Biochemist: The target is dihydroneopterin aldolase from Streptomyces coelicolor: MDRVALRGLKARGHHGVFPKEREDGQTFLVDIVLGLDTRPAAADDDLAKTVHYGIVAEEVVAVVEGEPVNLVETLAERIAQVCLKHEGVEEVEVCVHKPDAPITVPFDDVTVTIIRSRV

The starting nanobody is: QLQLVESGGGLVQAGGSLRLSCTASGRMYRGGWFRQGPGKEREFVARISVISDITYYADSVKGRFTISRDNAKNTLYLQMNSLKSEDTAVYYCAAAGLYYYRPGDEFDSWGKGTRVTVSS

Computed backbone of the complex, before any changes:
Amino acid sequence: MDRVALRGLKARGHHGVFPKEREDGQTFLVDIVLGLDTRPAAADDDLAKTVHYGIVAEEVVAVVEGEPVNLVETLAERIAQVCLKHEGVEEVEVCVHKPDAPITVPFDDVTVTIIRSRV
Amino acid sequence: QLQLVESGGGLVQAGGSLRLSCTASGRMYRGGWFRQGPGKEREFVARISVISDITYYADSVKGRFTISRDNAKNTLYLQMNSLKSEDTAVYYCAAAGLYYYRPGDEFDSWGKGTRVTVSS
Repeated sequence: MDRVALRGLKARGHHGVFPKEREDGQTFLVDIVLGLDTRPAAADDDLAKTVHYGIVAEEVVAVVEGEPVNLVETLAERIAQVCLKHEGVEEVEVCVHKPDAPITVPFDDVTVTIIRSRV
Repeated sequence: QLQLVESGGGLVQAGGSLRLSCTASGRMYRGGWFRQGPGKEREFVARISVISDITYYADSVKGRFTISRDNAKNTLYLQMNSLKSEDTAVYYCAAAGLYYYRPGDEFDSWGKGTRVTVSS
């Protein structure tokens, strides 16, 4: 299965359970890997026959900037469902990064990675 | 550019409902509604990401108006409930066509508008 990837989509969101996260927000990064067959679009050089990754990128950023949720798992799920609405996308891997999570010990990153398929 | 034709405007009493339609000549990935009241600048009402159904609303219409689409018919809708006299305006459909990507919230095609009048 061919892959189209979006790496490092950056947006500010207010997701989290702590009041300061909800009030101030923080930066999230999102990595997306879309599973599809790229051959039909390539045969005809036809944008309508593939996923438009520019549209996907804008939509994913909109989800991150949108209504707050408590869990990064919930955010990842919503992003996956947005991606799967795109015609031809059969599978998606979503990795959400929360590098500024309010954790009391030193760390580099917090991530949640999910894989979802069209049923 | 897409050709956009609005319909469904008219006269309605305050508190009433009205549904606007906008038929496009081709596939779109972004749709929107704007309005222009008498002597005012055109203002944003609602926008939809046609593929994923992500919606945005102006604060003044949030909870009362619903944007939607029927992709098989290349048609956008605006369901307007609990109408107020302040909603009186010419309503314009806007779209970005699937083959003519526009970054951000830009639109490349506009309808001629349909008038909505809300009476007391």

Structural biologist: Every structure and outcome here comes from prediction rather than measurement.

Biochemist: Numbering sequentially along each chain, the first candidate carries S49Y in the binder. How does it fare?

Structural biologist: The modelled interaction gets stronger, making this the baseline. Ser49 touches only the target's Glu59, whereas tyrosine lies against both Glu58 and Glu59 and hydrogen-bonds to Glu58. The ring probably helps by covering more of that helix.

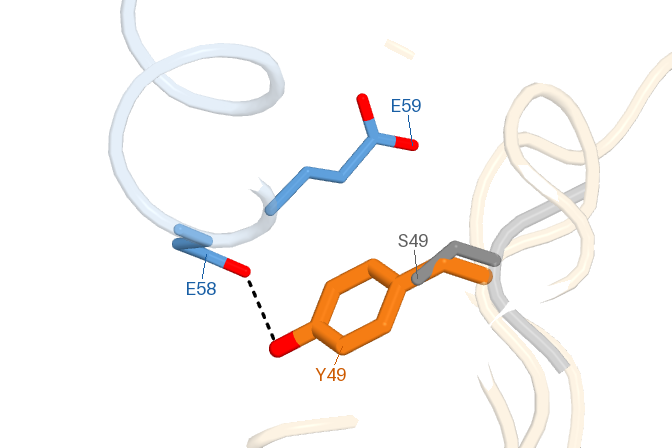
S49Y beside target Glu58 and Glu59, with the old side chain gray, the new one orange and target residues blue. Dashes in these pictures mark polar contacts in a single prediction; a bond that most other predictions lack is treated as absent in the text.

Biochemist: What about I51T?

Structural biologist: It is predicted to be harmful, so Ile51 stays. Either side chain rests on target Lys85 and His86, but threonine offers less nonpolar surface. Binder Ser52 also loses its backbone hydrogen bond to target Glu59, and gains elsewhere apparently don't compensate.

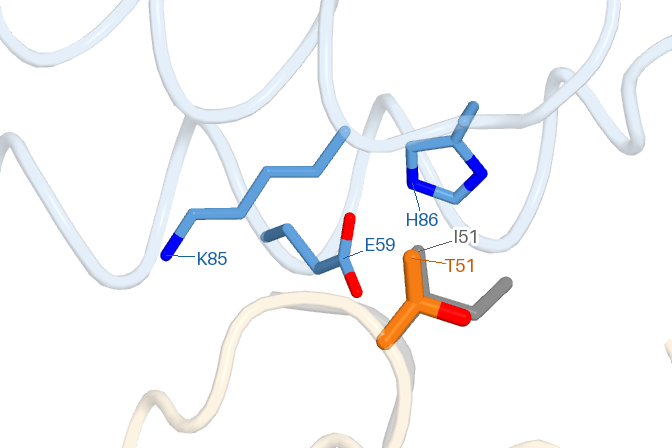
I51T with target Glu59, Lys85 and His86.

Biochemist: And I54V?

Structural biologist: That replacement is predicted to be helpful and is kept. Ile54 contacts target Glu59 and Ala62, while valine sits on Ala62 and Val63. The smaller side chain may fit this nonpolar helical patch better, even though a couple of contacts disappear elsewhere.

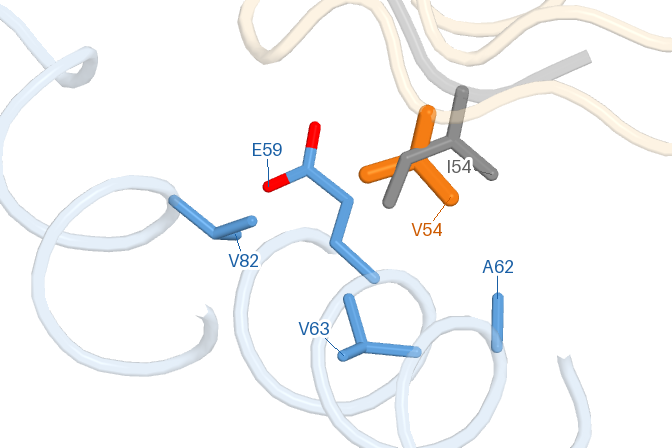
I54V with target Glu59, Ala62, Val63 and Val82.

Biochemist: What does S52H do?

Structural biologist: The modelled interaction gets far weaker. Ser52 hydrogen-bonds to target Glu59 through both backbone and side chain, and nestles against Val82. With histidine, the binder cannot be placed reliably, perhaps because the ring is too bulky there. Serine stays.

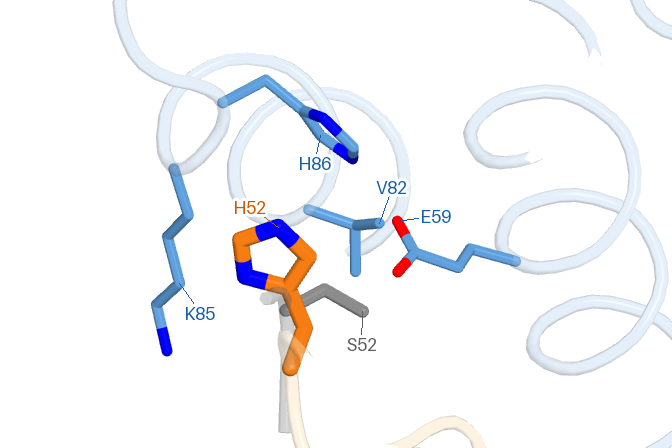
S52H with target Glu59, Val82, Lys85 and His86.

Biochemist: How about Y49F together with A96K?

Structural biologist: The pair is predicted to be harmless but brings no gain, leaving the baseline unchanged. Phe49 gives up the hydrogen bond to target Glu58, still lies on both glutamates and adds Ala62, while binder Tyr29 picks up a bond to Glu58. Position 96 makes no lasting contact either way.

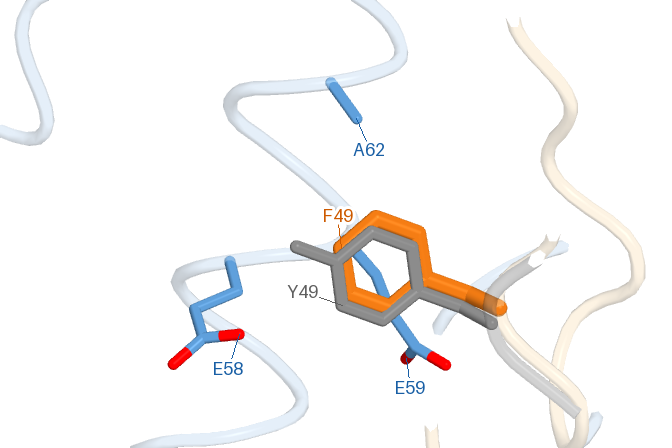
Y49F with target Glu58, Glu59 and Ala62.

Biochemist: And Y49F with Y99D?

Structural biologist: This combination is predicted to be helpful, and both replacements enter the baseline. Phe49 again trades its predecessor's hydrogen bond for contact with target Ala62. Neither tyrosine nor aspartate at binder position 99 consistently touches the target, so the contacts don't explain why this pair does better than the previous one.

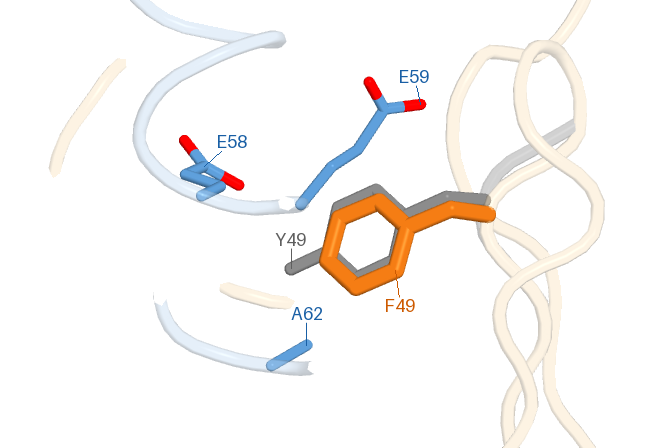
Y49F beside target Glu58, Glu59 and Ala62.

Biochemist: What happens with F49T?

Structural biologist: It is predicted to be very harmful and is dropped. Phe49 spans target Glu58, Glu59 and Ala62, whereas threonine yields no dependable arrangement of the complex. Losing the broad ring is a plausible cause, though the starting design manages with serine, so size is not the whole story.

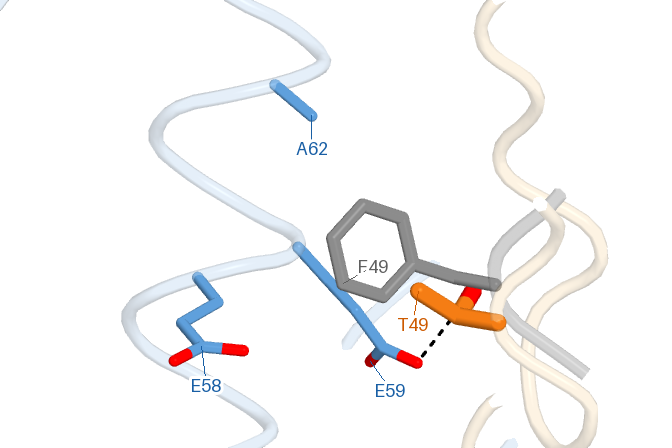
F49T with target Glu58, Glu59 and Ala62.

Biochemist: The next candidate combines R30M and V54I. What is the result?

Structural biologist: The modelled interaction gets weaker, so neither is kept. Arg30 forms a salt bridge with target Glu58, while uncharged methionine finds no stable partner. Ile54 keeps target Val63 and exchanges Ala62 for Glu59 and Val82. The lost charge pair may matter, but isoleucine has already fared worse than valine, so either replacement could be responsible.

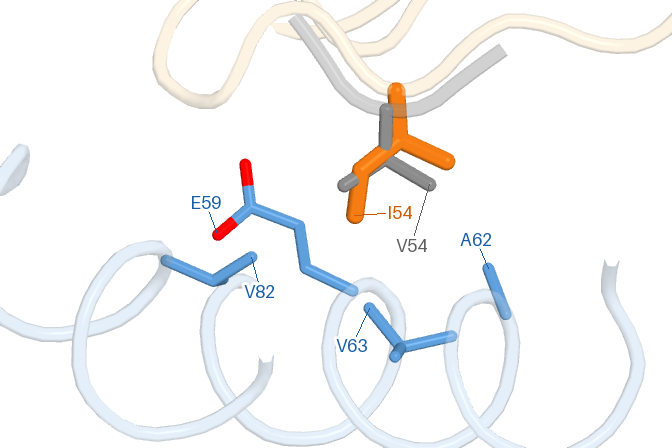
V54I with target Glu59, Ala62, Val63 and Val82.

Biochemist: What about R30Y with F49L?

Structural biologist: Together they are predicted to be severely harmful, and the baseline stands. The salt bridge from Arg30 and the ring of Phe49 both engage target Glu58, and this candidate removes both. No trustworthy complex emerges, and their effects can't be separated.

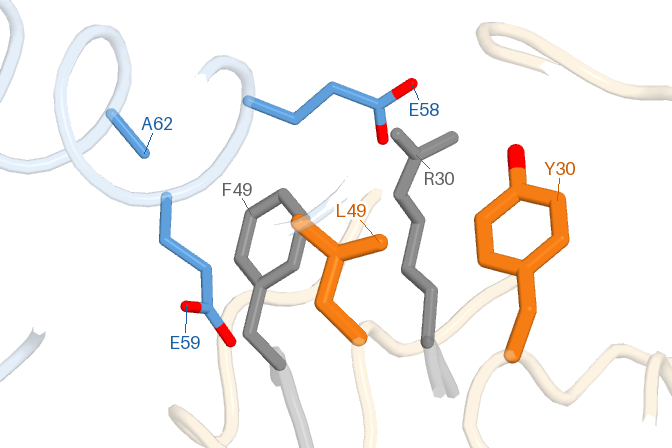
F49L and R30Y with target Glu58, Glu59 and Ala62.

Biochemist: And R47I?

Structural biologist: The modelled interaction stays about the same, and the replacement isn't adopted. Arg47 only grazes target Ala62, and isoleucine makes no persistent contact. Binder Ser52 loses some packing against target Glu59, but position 47 looks peripheral.

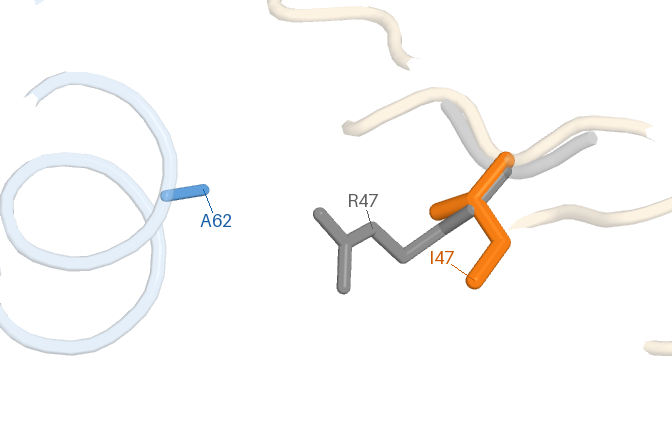
R47I with target Ala62.

Biochemist: How do F49L and I51T fare together?

Structural biologist: The modelled interaction gets much weaker, so both are discarded. Leu49 reaches only target Glu58, giving up Glu59 and Ala62. Thr51 gains hydrogen bonds to target Glu59 and Lys85, yet binder Val54 leaves target Val63, and binder Arg69 approaches the target's similarly charged Lys85. Extra hydrogen bonds apparently cannot make up for the disturbed packing.

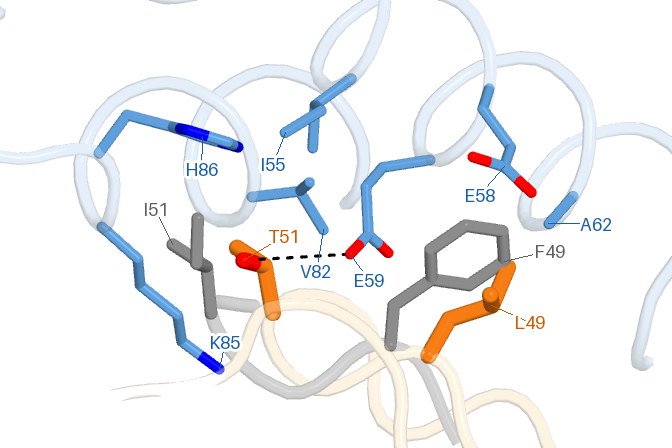
I51T and F49L with target Ile55, Glu58, Glu59, Ala62, Val82, Lys85 and His86.

Biochemist: What of F49D plus S52R?

Structural biologist: That pair is predicted to be highly harmful and isn't retained. Phe49 and Ser52 both contact target Glu59, but their successors leave the binder's placement uncertain. Aspartate may be repelled by the target's glutamates, and arginine may overfill the space that serine occupies.

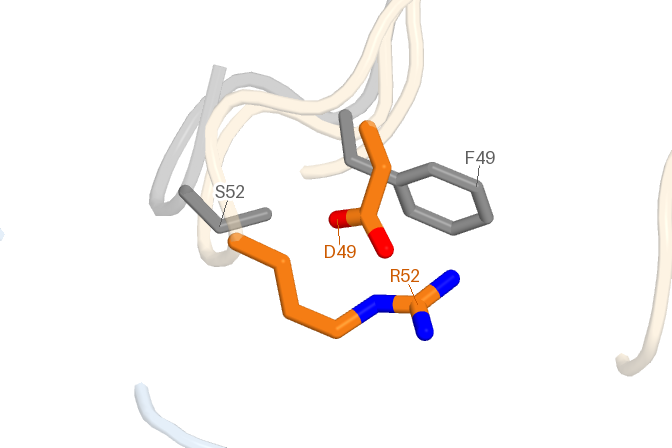
S52R and F49D, with the old binder laid onto the new pose and no target residue near enough to draw.

Biochemist: And R30K with F49N?

Structural biologist: Here the modelled interaction gets far weaker, and the baseline holds. There is no reliable pose from which to read new contacts. Lysine preserves the charge that pairs with target Glu58 but changes its geometry, while asparagine puts a small polar group in place of the ring. Either could contribute.

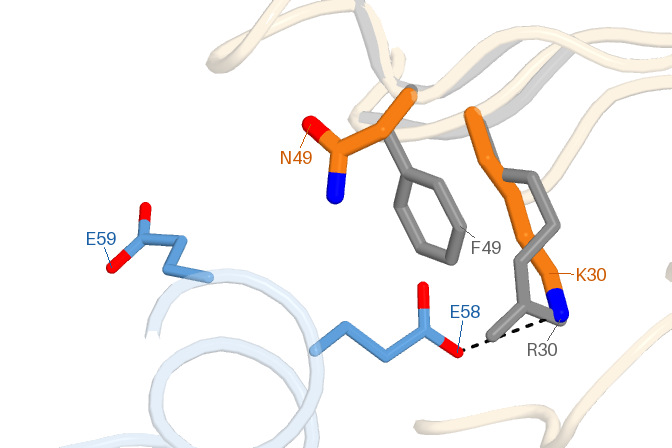
F49N and R30K with target Glu58 and Glu59, the old binder laid onto the new pose.

Biochemist: Suppose F49N comes with L98N instead?

Structural biologist: This too is predicted to be very harmful and is set aside. Again the binder has no convincing placement. Leu98 merely brushes target Ile55, so losing Phe49's broad contact seems the likelier cause, although neither candidate isolates F49N.

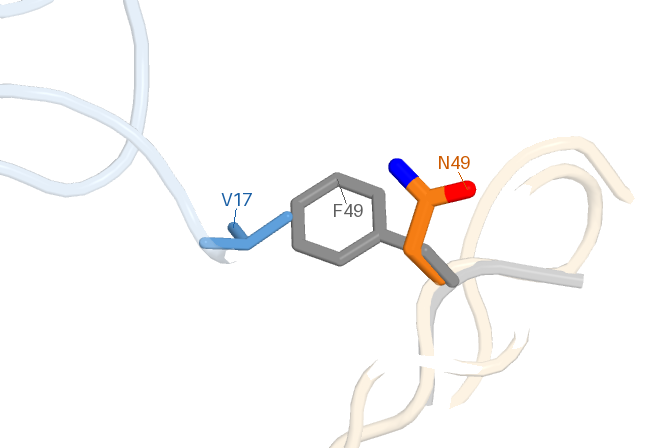
F49N with target Val17, the old binder laid onto the new pose.

Biochemist: What does Y101L do?

Structural biologist: It makes the modelled interaction weaker, so Tyr101 remains. Tyrosine lies across the target's loop residue His52 and helical Gly54, Ile55 and Glu58, hydrogen-bonding to Glu58. Leucine keeps only His52 and Ile55, presumably because it lacks the reach and the hydroxyl. Binder Phe49 also loses touch with target Ala62.

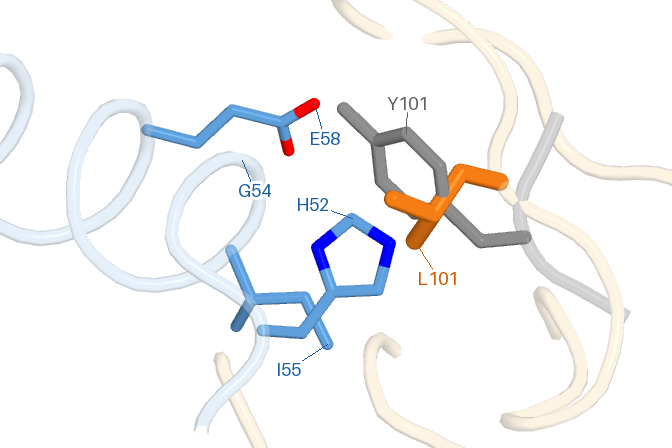
Y101L with target His52, Gly54, Ile55 and Glu58.

Biochemist: How about F49H?

Structural biologist: It is predicted to be strongly harmful and isn't kept. Histidine touches target Glu58, Glu59 and Ala62 just as phenylalanine does, though binder Ile51 slips off target Lys85. Those contacts hardly explain so large a drop. A smaller, more polar ring may pack less well against the alanine and the glutamates' hydrocarbon stems.

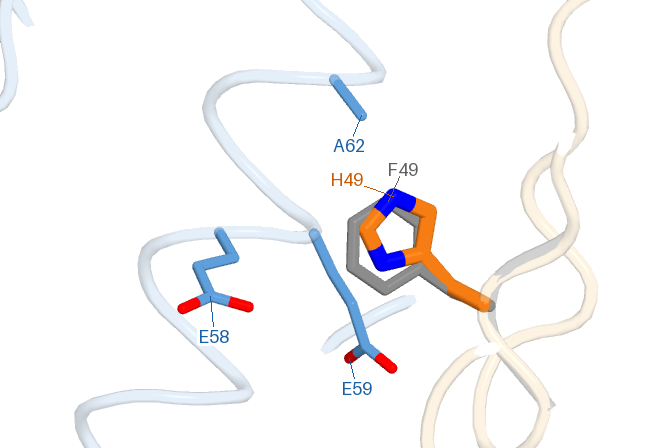
F49H with target Glu58, Glu59 and Ala62.

Biochemist: Which design comes out best overall?

Structural biologist: The one carrying S49F, I54V and Y99D relative to the start. Its modelled interaction is far stronger, and its interface is predicted with confidence.

Its sequence is: QLQLVESGGGLVQAGGSLRLSCTASGRMYRGGWFRQGPGKEREFVARIFVISDVTYYADSVKGRFTISRDNAKNTLYLQMNSLKSEDTAVYYCAAAGLDYYRPGDEFDSWGKGTRVTVSS

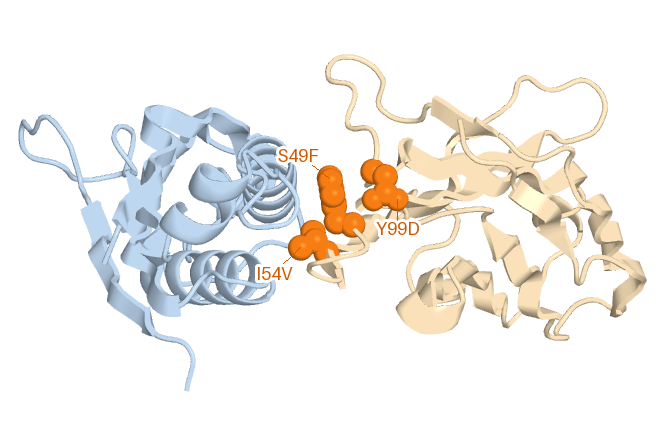
The whole final complex, with the target pale blue, the binder pale orange and side chains that differ from the start as orange spheres.

Biochemist: So what does this target want from a binder?

Structural biologist: The predictions favor large aromatic rings against the helix bearing target Glu58 and Glu59: phenylalanine or tyrosine at binder position 49, and tyrosine at 101. Around them, they favor a small hydrogen-bonding Ser52 at target Glu59, a compact Val54 on target Ala62 and Val63, and a nonpolar Ile51 against target Lys85 and His86. Binder Arg30 and Lys62 form modelled salt bridges with target Glu58 and Glu67 respectively, though no candidate isolates either contribution.

The predictions disfavor threonine or histidine at binder position 49, and every pairing that puts leucine, asparagine or aspartate there. They also argue against bulk at 52, threonine at 51 and leucine at 101. Acidic as this surface is, it appears to reward well-fitted nonpolar packing supported by a few polar contacts.